# Mutating an antibody against a Pseudomonadaceae anti-anti-sigma factor

The surface this antibody Fv covered was mostly helical. It offered a hydrophobic patch of leucine and isoleucine, a stretch of accessible backbone, and several charged side chains running out into a loop. It belonged to an anti-anti-sigma factor from Pseudomonadaceae.

Target sequence: MMAASIREGRPGELLLEGVLDHACGSALRARGHELIAGSQASTLLVDCSAVQRSTSVGLSLLLCFLRDAKAAGKSLRVRALSDELRQLAGVSGLSEILELD

Starting antibody: VH: EVQLVQSGAEVKKPGESLKISCKGSGYSITEHNVGWVRQMPGKGLEWMGYINARFSMPRYSEKFKVQVTISADKSISTAYLQWSSLKASDTAMYYCARSNNNKIPPRTLDVWGQGTLVTVSS VL: DIVMTQTPLSLSVTPGQPASISCRSSQSLVNYRGINYLHWYLQKPGQSPQLLIYEASNRASGVPDRFSGSGSGTDFTLKISRVEAEDVGVYYCMQSLKGLRTFGQGTKVEIK

Co-folded model of the target and the binder:
């Protein structure tokens, strides 16, 4: 079982990991905000390849991170989103905002 | 019947503000994105941007992001396109269109408004 | 931005003859599932644009079978097997792979 986390690896590359549900949502939101605001990069990438499972909390987090980047004068993209989350983003009209393929 | 009904034609002077509307009928604009398309006289179609009304998240093409504001009032199923200070070069036909989310055909502009002609002249 | 280039920009056709319009994109429009996010619209004189072909090759509801689309990746074609008077207008391709759509310049089809 992998604990949910977000961290900055290379400058501007944020790795989102673990199981994303309501138990971890507010902590990840707060940590992601700090990383986005503090990053030296003006272009950010959230890598989701290490996300094991997610409820809709994962999409909510990504939207919050997108807003945080915009507030900091930065851009943000998403990589390696699971098929399940891509489908949920689609029905919510978020594929285009998150620039999913 | 699903429709997008736009506000009527406008004649304005340079420097004036303007807000035109696009109302979804037969559906709620929170179900699909709403896009805006400009067509200058005798010219082709230009994508201006769109809004996800459910989350109040607009997105602009680079050319238009400082020129206009895209917004929505989901309580009345209405999207808006707004200028704070019009220029003569803003004279054009403006269409709104529904960007289909997850129905077939996805990511298409399957429903279009009738257009709003905006004329800006001294 | 993805640049969409149409050729020709104008086409004059005798009724009953075929017409062919090319659309090229600066980047591949194929997504991870093999779907081409390329669509065709027709704007008849004095009207709003209308969806004609979606995902490169599928006719929208109510579109006659004389319209067909083909192509993949960066090269796409719209064909009208027998042009009729009601087909007059400007045809646009549009990509929707990226959230910021882009249109081709348009191809004006006229009857001569």
């Amino acid at each position: 079982m992998m604990a949910a986390s977000i961290r900055e690896g290379r400058p501007g590359e944020l790795l989102l990991e673990g199981v994303l549900d309501h138990a971890c949502g507010s902590a990840l939101r707060a940590r992601g905000h700090e990383l986005i605001a503090g990053s030296q990069a003006s272009t950010l990438l959230v890598d989701c390849s290490a996300v094991q499972r997610s409820t809709s909390v994962g999409l909510s987090l990504l939207l919050c991170f997108l807003r945080d980047a915009k507030a900091a004068g930065k851009s943000l993209r998403v990589r390696a989103l699971s098929d399940e989350l891509r489908q949920l983003a689609g029905v919510s009209g978020l594929s285009e905002i998150l620039e999913l393929d | 019947e699903v429709q997008l009904v736009q506000s009527g034609a406008e004649v304005k002077k340079p420097g004036e503000s303007l807000k035109i509307s696009c109302k979804g009928s037969g559906y709620s604009i929170t179900e699909h994105n709403v896009g805006w398309v400009r067509q200058m006289p005798g010219k082709g179609l230009e994508w201006m941007g769109y809004i996800n009304a459910r989350f109040s998240m607009p997105r602009y093409s680079e050319k238009f992001k400082v020129q206009v504001t895209i917004s929505a009032d989901k309580s009345i199923s209405t999207a808006y396109l707004q200028w704070s200070s019009l220029k003569a070069s803003d004279t054009a036909m403006y269409y709104c269109a529904r960007s289909n989310n997850n129905k077939i055909p996805p990511r298409t502009l399957d429903v279009w408004g009738q257009g709003t002609l905006v004329t800006v002249s001294s | 931005d993805i640049v969409m280039t149409q050729t020709p920009l104008s086409l004059s056709v005798t009724p009953g003859q075929p017409a062919s319009i090319s659309c090229r994109s600066s980047q591949s429009l194929v997504n991870y599932r093999g779907i081409n996010y390329l669509h065709w619209y027709l704007q008849k004189p004095g009207q709003s644009p209308q969806l004609l072909i979606y995902e490169a090759s599928n006719r929208a509801s109510g579109v006659p079978d004389r319209f067909s689309g083909s192509g993949s990746g960066t090269d796409f074609t719209l064909k009208i097997s027998r042009v009729e008077a009601e087909d007059v207008g400007v045809y646009y391709c549009m990509q929707s792979l990226k959230g910021l759509r882009t249109f081709g310049q348009g191809t004006k089809v006229e009857i001569k």

All structures and binding effects here were computed rather than measured, and may be mistaken. Residues are numbered sequentially along each chain. Each mutant was built from, and compared with, the best design so far, called the reference.

## Heavy-chain p.Asn52Val

Predicted binding was about the same after p.Asn52Val in CDR-H2. The asparagine had hydrogen-bonded to the backbone of target Ser92 and Gly93 while resting against Ile97. Valine kept only the Ile97 contact, and heavy-chain Arg59 lost its bond to the target's Glu96 backbone. These bonds apparently added little net benefit, and the reference stayed.

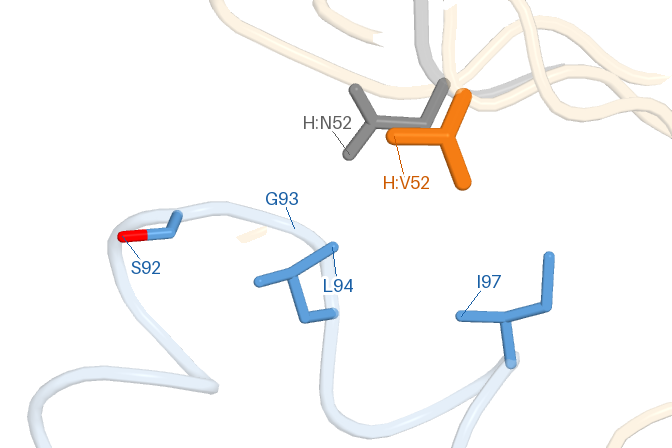
Heavy-chain p.Asn52Val, with the old side chain in gray, the new one in orange, and target Ser92, Gly93, Leu94 and Ile97 in blue. The close-ups each come from a single predicted structure, whose polar contacts are dashed; a bond that most other predictions lack is treated as absent in the text.

## Heavy-chain p.Asn101His

The CDR-H3 mutant p.Asn101His ranked lower and was dropped. Asparagine had lain against target Gly93, but the mutant could not be placed reliably, so its contacts offered no explanation.

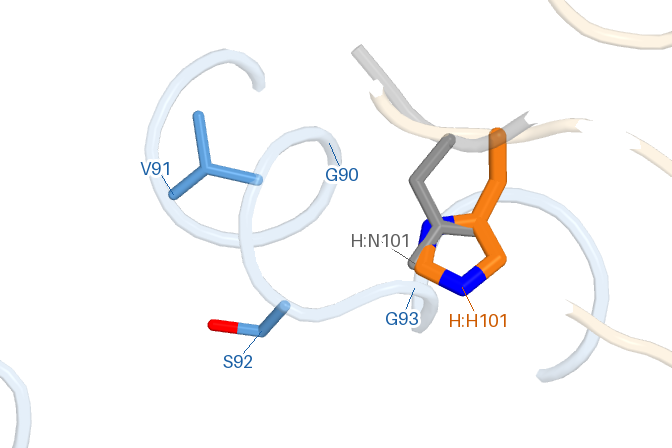
Heavy-chain p.Asn101His beside target Gly90, Val91, Ser92 and Gly93.

## Light-chain p.Arg101Asn

In CDR-L3, p.Arg101Asn was computed to be strongly unfavorable and was discarded. Arginine had formed a salt bridge with target Glu96, which a short, neutral asparagine cannot do. Losing that charge pair was a plausible cause, although the mutant's binding geometry was uncertain.

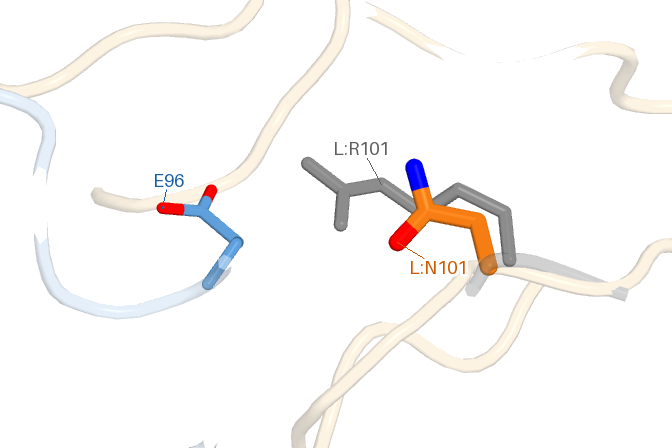
Light-chain p.Arg101Asn with target Glu96.

## Light-chain p.Tyr32Asn + p.Arg101Tyr

With p.Tyr32Asn + p.Arg101Tyr, predicted binding was far weaker, and neither mutation was kept. The pair removed a CDR-L1 ring that had leaned on target Arg86 and Asp101, along with the positive charge facing Glu96. No dependable model of the complex emerged, and either loss could have contributed.

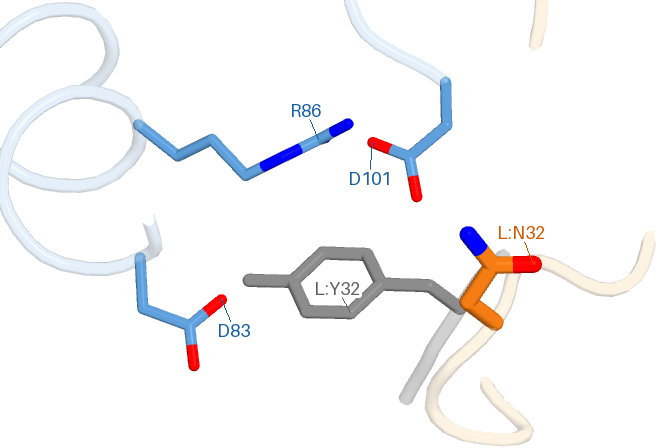
Light-chain p.Tyr32Asn, with the mutant overlaid on the earlier design's pose, near target Asp83, Arg86 and Asp101.

## Heavy-chain p.Pro58Glu

The p.Pro58Glu mutant ranked higher and became the reference. Proline at this CDR-H2 position had made no consistent contact, whereas glutamate formed a salt bridge with target Lys70. The new charge pair probably outweighed the loss of packing between heavy-chain Met57 and target Leu63.

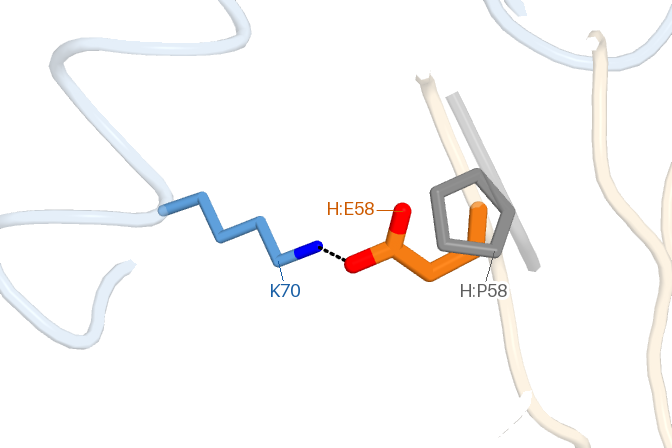
Heavy-chain p.Pro58Glu with target Lys70.

## Light-chain p.Arg101Lys

The mutation p.Arg101Lys was computed to be roughly neutral, leaving the reference in place. Lysine preserved the salt bridge to target Glu96, suggesting that positive charge mattered more here than arginine's shape.

Elsewhere, heavy-chain Arg59 moved its hydrogen bond from the backbone of target Glu96 to that of Ile97. Heavy-chain Ser99 bonded to target Glu96, and the backbones of heavy-chain Asn102 and target Gly90 paired up.

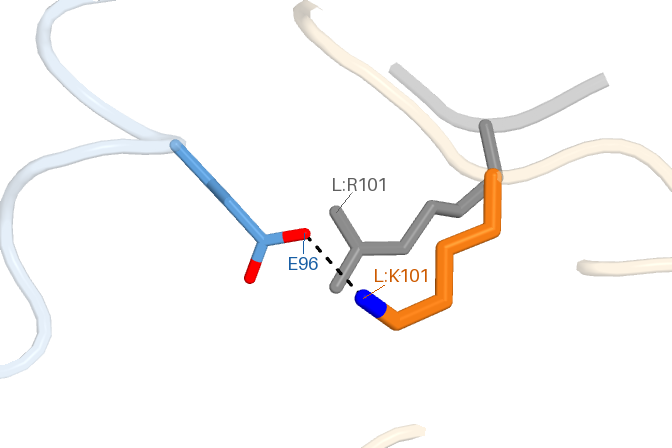
Light-chain p.Arg101Lys with target Glu96.

## Light-chain p.Tyr37Arg

In CDR-L1, p.Tyr37Arg was expected to help and was carried forward. Tyrosine had no lasting contact, and arginine only grazed target Asp101. Opposite charges attract at a distance, so a better match to this acidic loop may explain the gain.

Indirect changes could also have contributed. Heavy-chain Asn33 gained a hydrogen bond to target Glu96 and light-chain Lys98 settled against target Glu99, although heavy-chain Arg59 lost its bond to the Glu96 backbone.

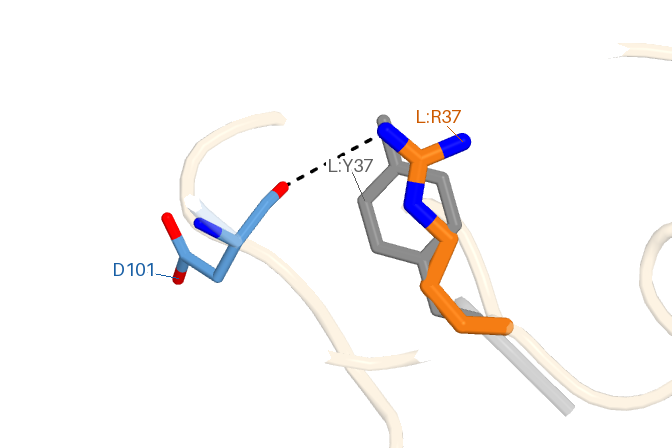
Light-chain p.Tyr37Arg near target Asp101.

## Heavy-chain p.Asn52Asp + p.Ser56Arg

The CDR-H2 pair p.Asn52Asp + p.Ser56Arg ranked level with the reference and was not adopted. Asp52 gave up the bonds to the backbone of target Ser92 and Gly93, only brushing Gly93 and Ile97. Ser56 had skimmed target Arg67, while Arg56 bonded to target Lys70 through its own backbone.

Neighbors may have compensated. Heavy-chain Arg54 took over the bonds to target Ser92 and Gly93, and heavy-chain Met57 met target Lys70, though heavy-chain Asn33 let go of Gly93.

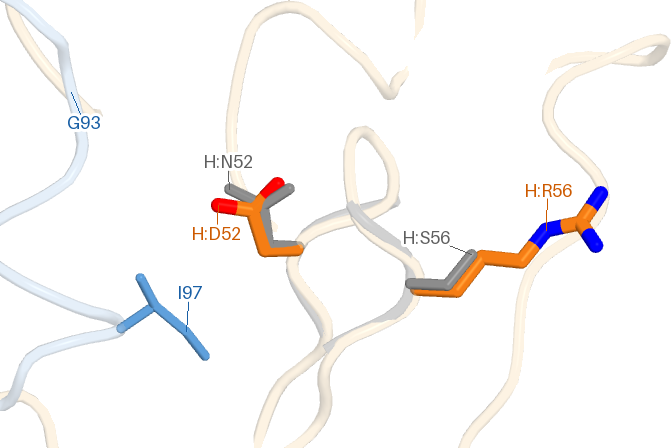
Heavy-chain p.Asn52Asp + p.Ser56Arg, with the old binder overlaid on the new pose, near target Gly93 and Ile97.

## Heavy-chain p.Ser56Asp

On its own, p.Ser56Asp left predicted binding essentially unchanged, so the reference stood. Serine's glancing contact with target Arg67 gave way to a bond from the aspartate's backbone to target Lys70, with no salt bridge.

Heavy-chain Ser99, Asn102 and Arg107 gained hydrogen bonds to target Glu96, Val91 and Ser95, respectively, while heavy-chain Asn33 and Asn52 lost theirs to target Gly93 and Ser92. The exchange seemed to balance out.

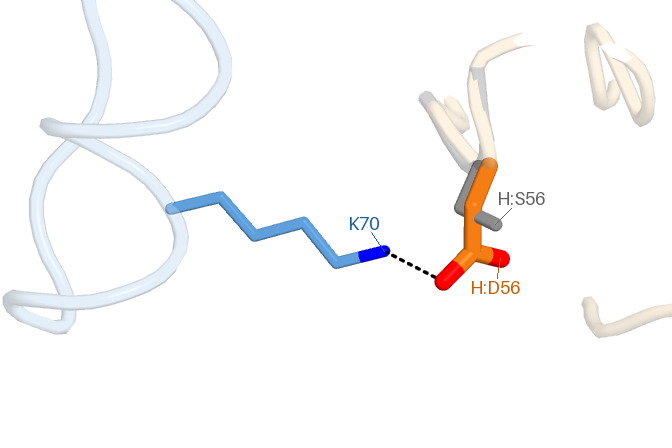
Heavy-chain p.Ser56Asp, with the old binder overlaid on the new pose, near target Lys70.

## Heavy-chain p.Met57Leu + light-chain p.Arg101Lys

Heavy-chain p.Met57Leu + light-chain p.Arg101Lys was computed to be favorable, and both mutations entered the reference. Like methionine, leucine nestled against target Leu66, Arg67 and Ile97 from CDR-H2, and lysine retained the bridge to target Glu96.

Heavy-chain Ser56, Ser99 and Asn102 gained hydrogen bonds to target Lys70, Glu96 and Val91, respectively, while heavy-chain Asn33 and Asn52 released the target backbone around Gly93. Leucine is less flexible than methionine and may have suited the patch better, since lysine alone had been neutral. That test used an earlier reference, however, so the credit remained uncertain.

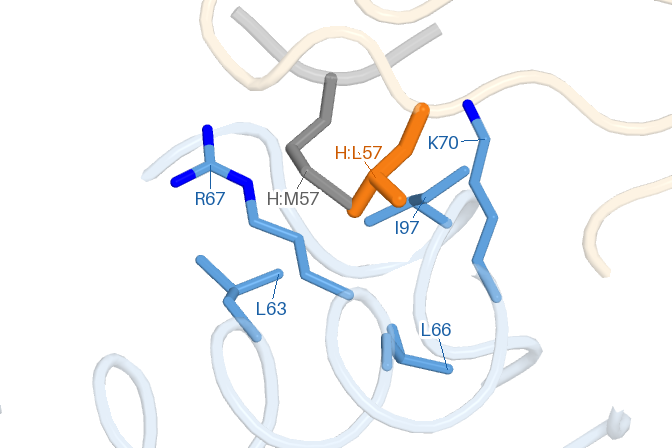
Heavy-chain p.Met57Leu among target Leu63, Leu66, Arg67, Lys70 and Ile97.

## Heavy-chain p.Asn102Gly

The ranking hardly moved with p.Asn102Gly, which was not retained. Glycine lost the hydrogen bond from CDR-H3 to the backbone of target Val91 and made no stable contact instead. That bond was perhaps worth little more than the bonds to water it displaced.

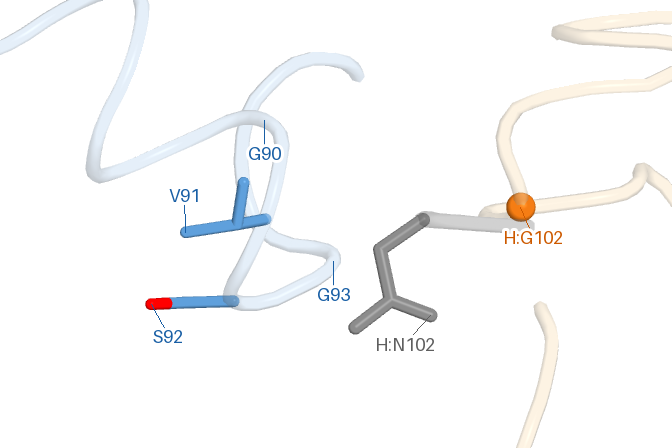
Heavy-chain p.Asn102Gly beside target Gly90, Val91, Ser92 and Gly93.

## Light-chain p.Arg33Leu

In CDR-L1, p.Arg33Leu was expected neither to help nor to hurt, and arginine stayed. Its hydrogen bond to target Gln87 became a faint touch with leucine, suggesting that this polar contact was also dispensable.

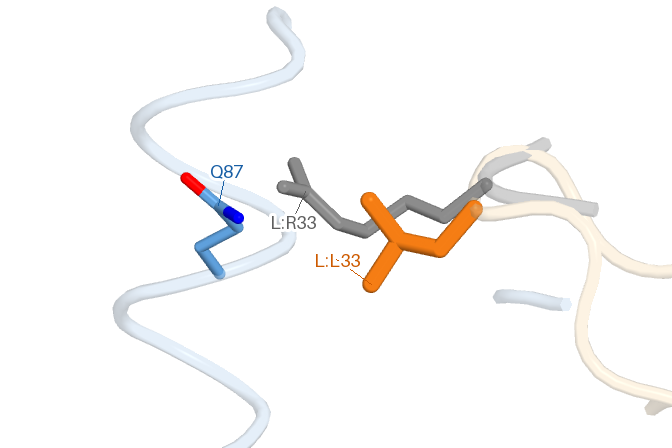
Light-chain p.Arg33Leu with target Gln87.

## Heavy-chain p.Leu57Ser

Predicted binding was weaker with p.Leu57Ser, so leucine was kept. Serine hydrogen-bonded to target Arg67 but gave up the packing against Leu66, Arg67 and Ile97. Heavy-chain Ser56 and Glu58 also lost hold of target Lys70, and heavy-chain Asn33 of target Glu96.

Heavy-chain Asn33 and Asn52 regained their bonds to the target backbone, evidently without making up the difference. A larger hydrophobic side chain probably both covered the patch and positioned the surrounding loop.

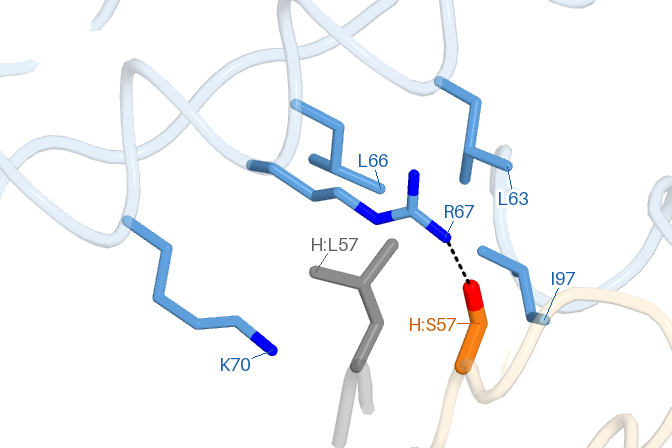
Heavy-chain p.Leu57Ser among target Leu63, Leu66, Arg67, Lys70 and Ile97.

## Heavy-chain p.Ser56Asp + p.Ser99Ile

The combination p.Ser56Asp + p.Ser99Ile ranked higher and became the reference. Asp56 kept serine's backbone bond to target Lys70 and this time added a salt bridge to it. In CDR-H3, Ile99 traded a hydrogen bond to target Glu96 for marginal contact, and heavy-chain Asn33 also lost its bond to that glutamate.

The bridge may have helped, but aspartate alone had been neutral in an earlier background and isoleucine was never tested alone. The gain could only be assigned to the pair.

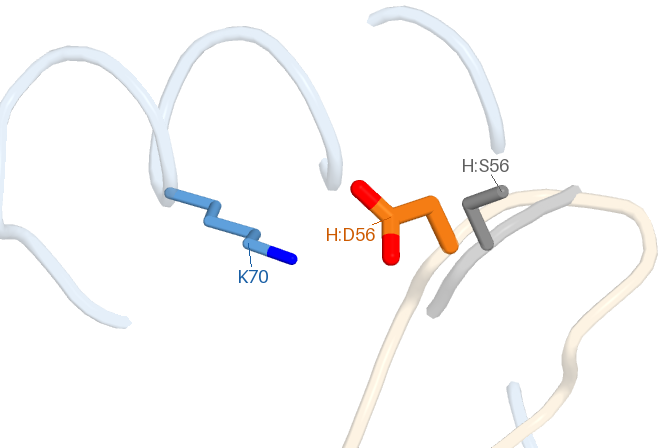
Heavy-chain p.Ser56Asp with target Lys70.

## Heavy-chain p.Asp56Glu + p.Asn101Leu

Together, p.Asp56Glu + p.Asn101Leu were computed to make little difference, and the reference held. Glu56 kept the backbone bond to target Lys70 but lost the salt bridge, while Leu101 lay against target Gly93 as asparagine had. Either that bridge mattered little or leucine offset its loss.

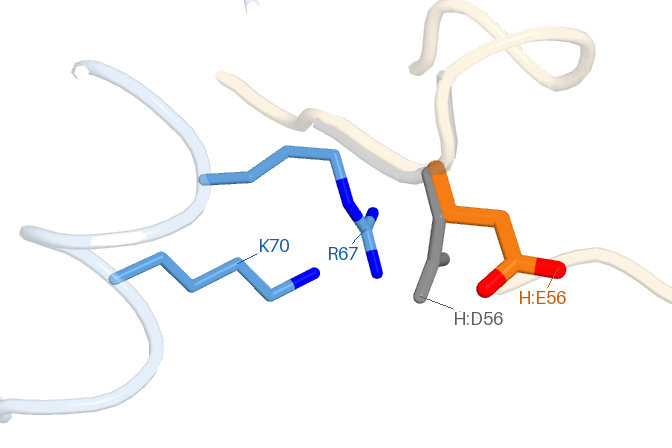
Heavy-chain p.Asp56Glu near target Arg67 and Lys70.

## The resulting design

The best design carried heavy-chain p.Ser56Asp + p.Met57Leu + p.Pro58Glu + p.Ser99Ile and light-chain p.Tyr37Arg + p.Arg101Lys. It ranked far higher than the start, and its interface was predicted with confidence.

Final antibody: VH: EVQLVQSGAEVKKPGESLKISCKGSGYSITEHNVGWVRQMPGKGLEWMGYINARFDLERYSEKFKVQVTISADKSISTAYLQWSSLKASDTAMYYCARINNNKIPPRTLDVWGQGTLVTVSS VL: DIVMTQTPLSLSVTPGQPASISCRSSQSLVNYRGINRLHWYLQKPGQSPQLLIYEASNRASGVPDRFSGSGSGTDFTLKISRVEAEDVGVYYCMQSLKGLKTFGQGTKVEIK

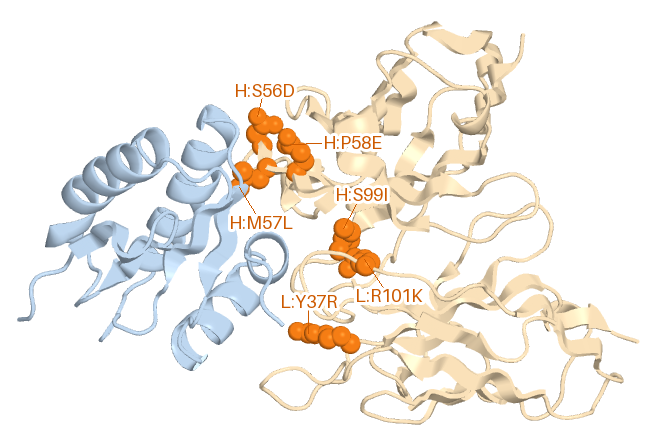
The whole final complex, with the target in pale blue, the binder in pale orange, and side chains that differ from the start as orange spheres.

## What this target wants from a binder

The predictions favored a hydrophobic center in CDR-H2. Heavy-chain Leu57 covered target Leu66, Arg67 and Ile97, flanked by heavy-chain Phe55 on target Leu63 and Leu94 and heavy-chain Tyr50 on Ile97. Neither aromatic residue was varied.

Around that center, they favored complementary charges: glutamate at heavy-chain 58 for target Lys70, lysine or arginine at light-chain 101 for target Glu96, and arginine at light-chain 37 near target Asp101. Aspartate at heavy-chain 56 with isoleucine at 99 was favored as a pair. Heavy-chain Arg59 and Arg107 also engaged the target's acidic loop, though their importance went untested.

The hydrogen bonds from heavy-chain 52 and 102 and light-chain 33 appeared replaceable. The predictions argued against a neutral residue at light-chain 101, a small polar one at heavy-chain 57, and histidine at heavy-chain 101.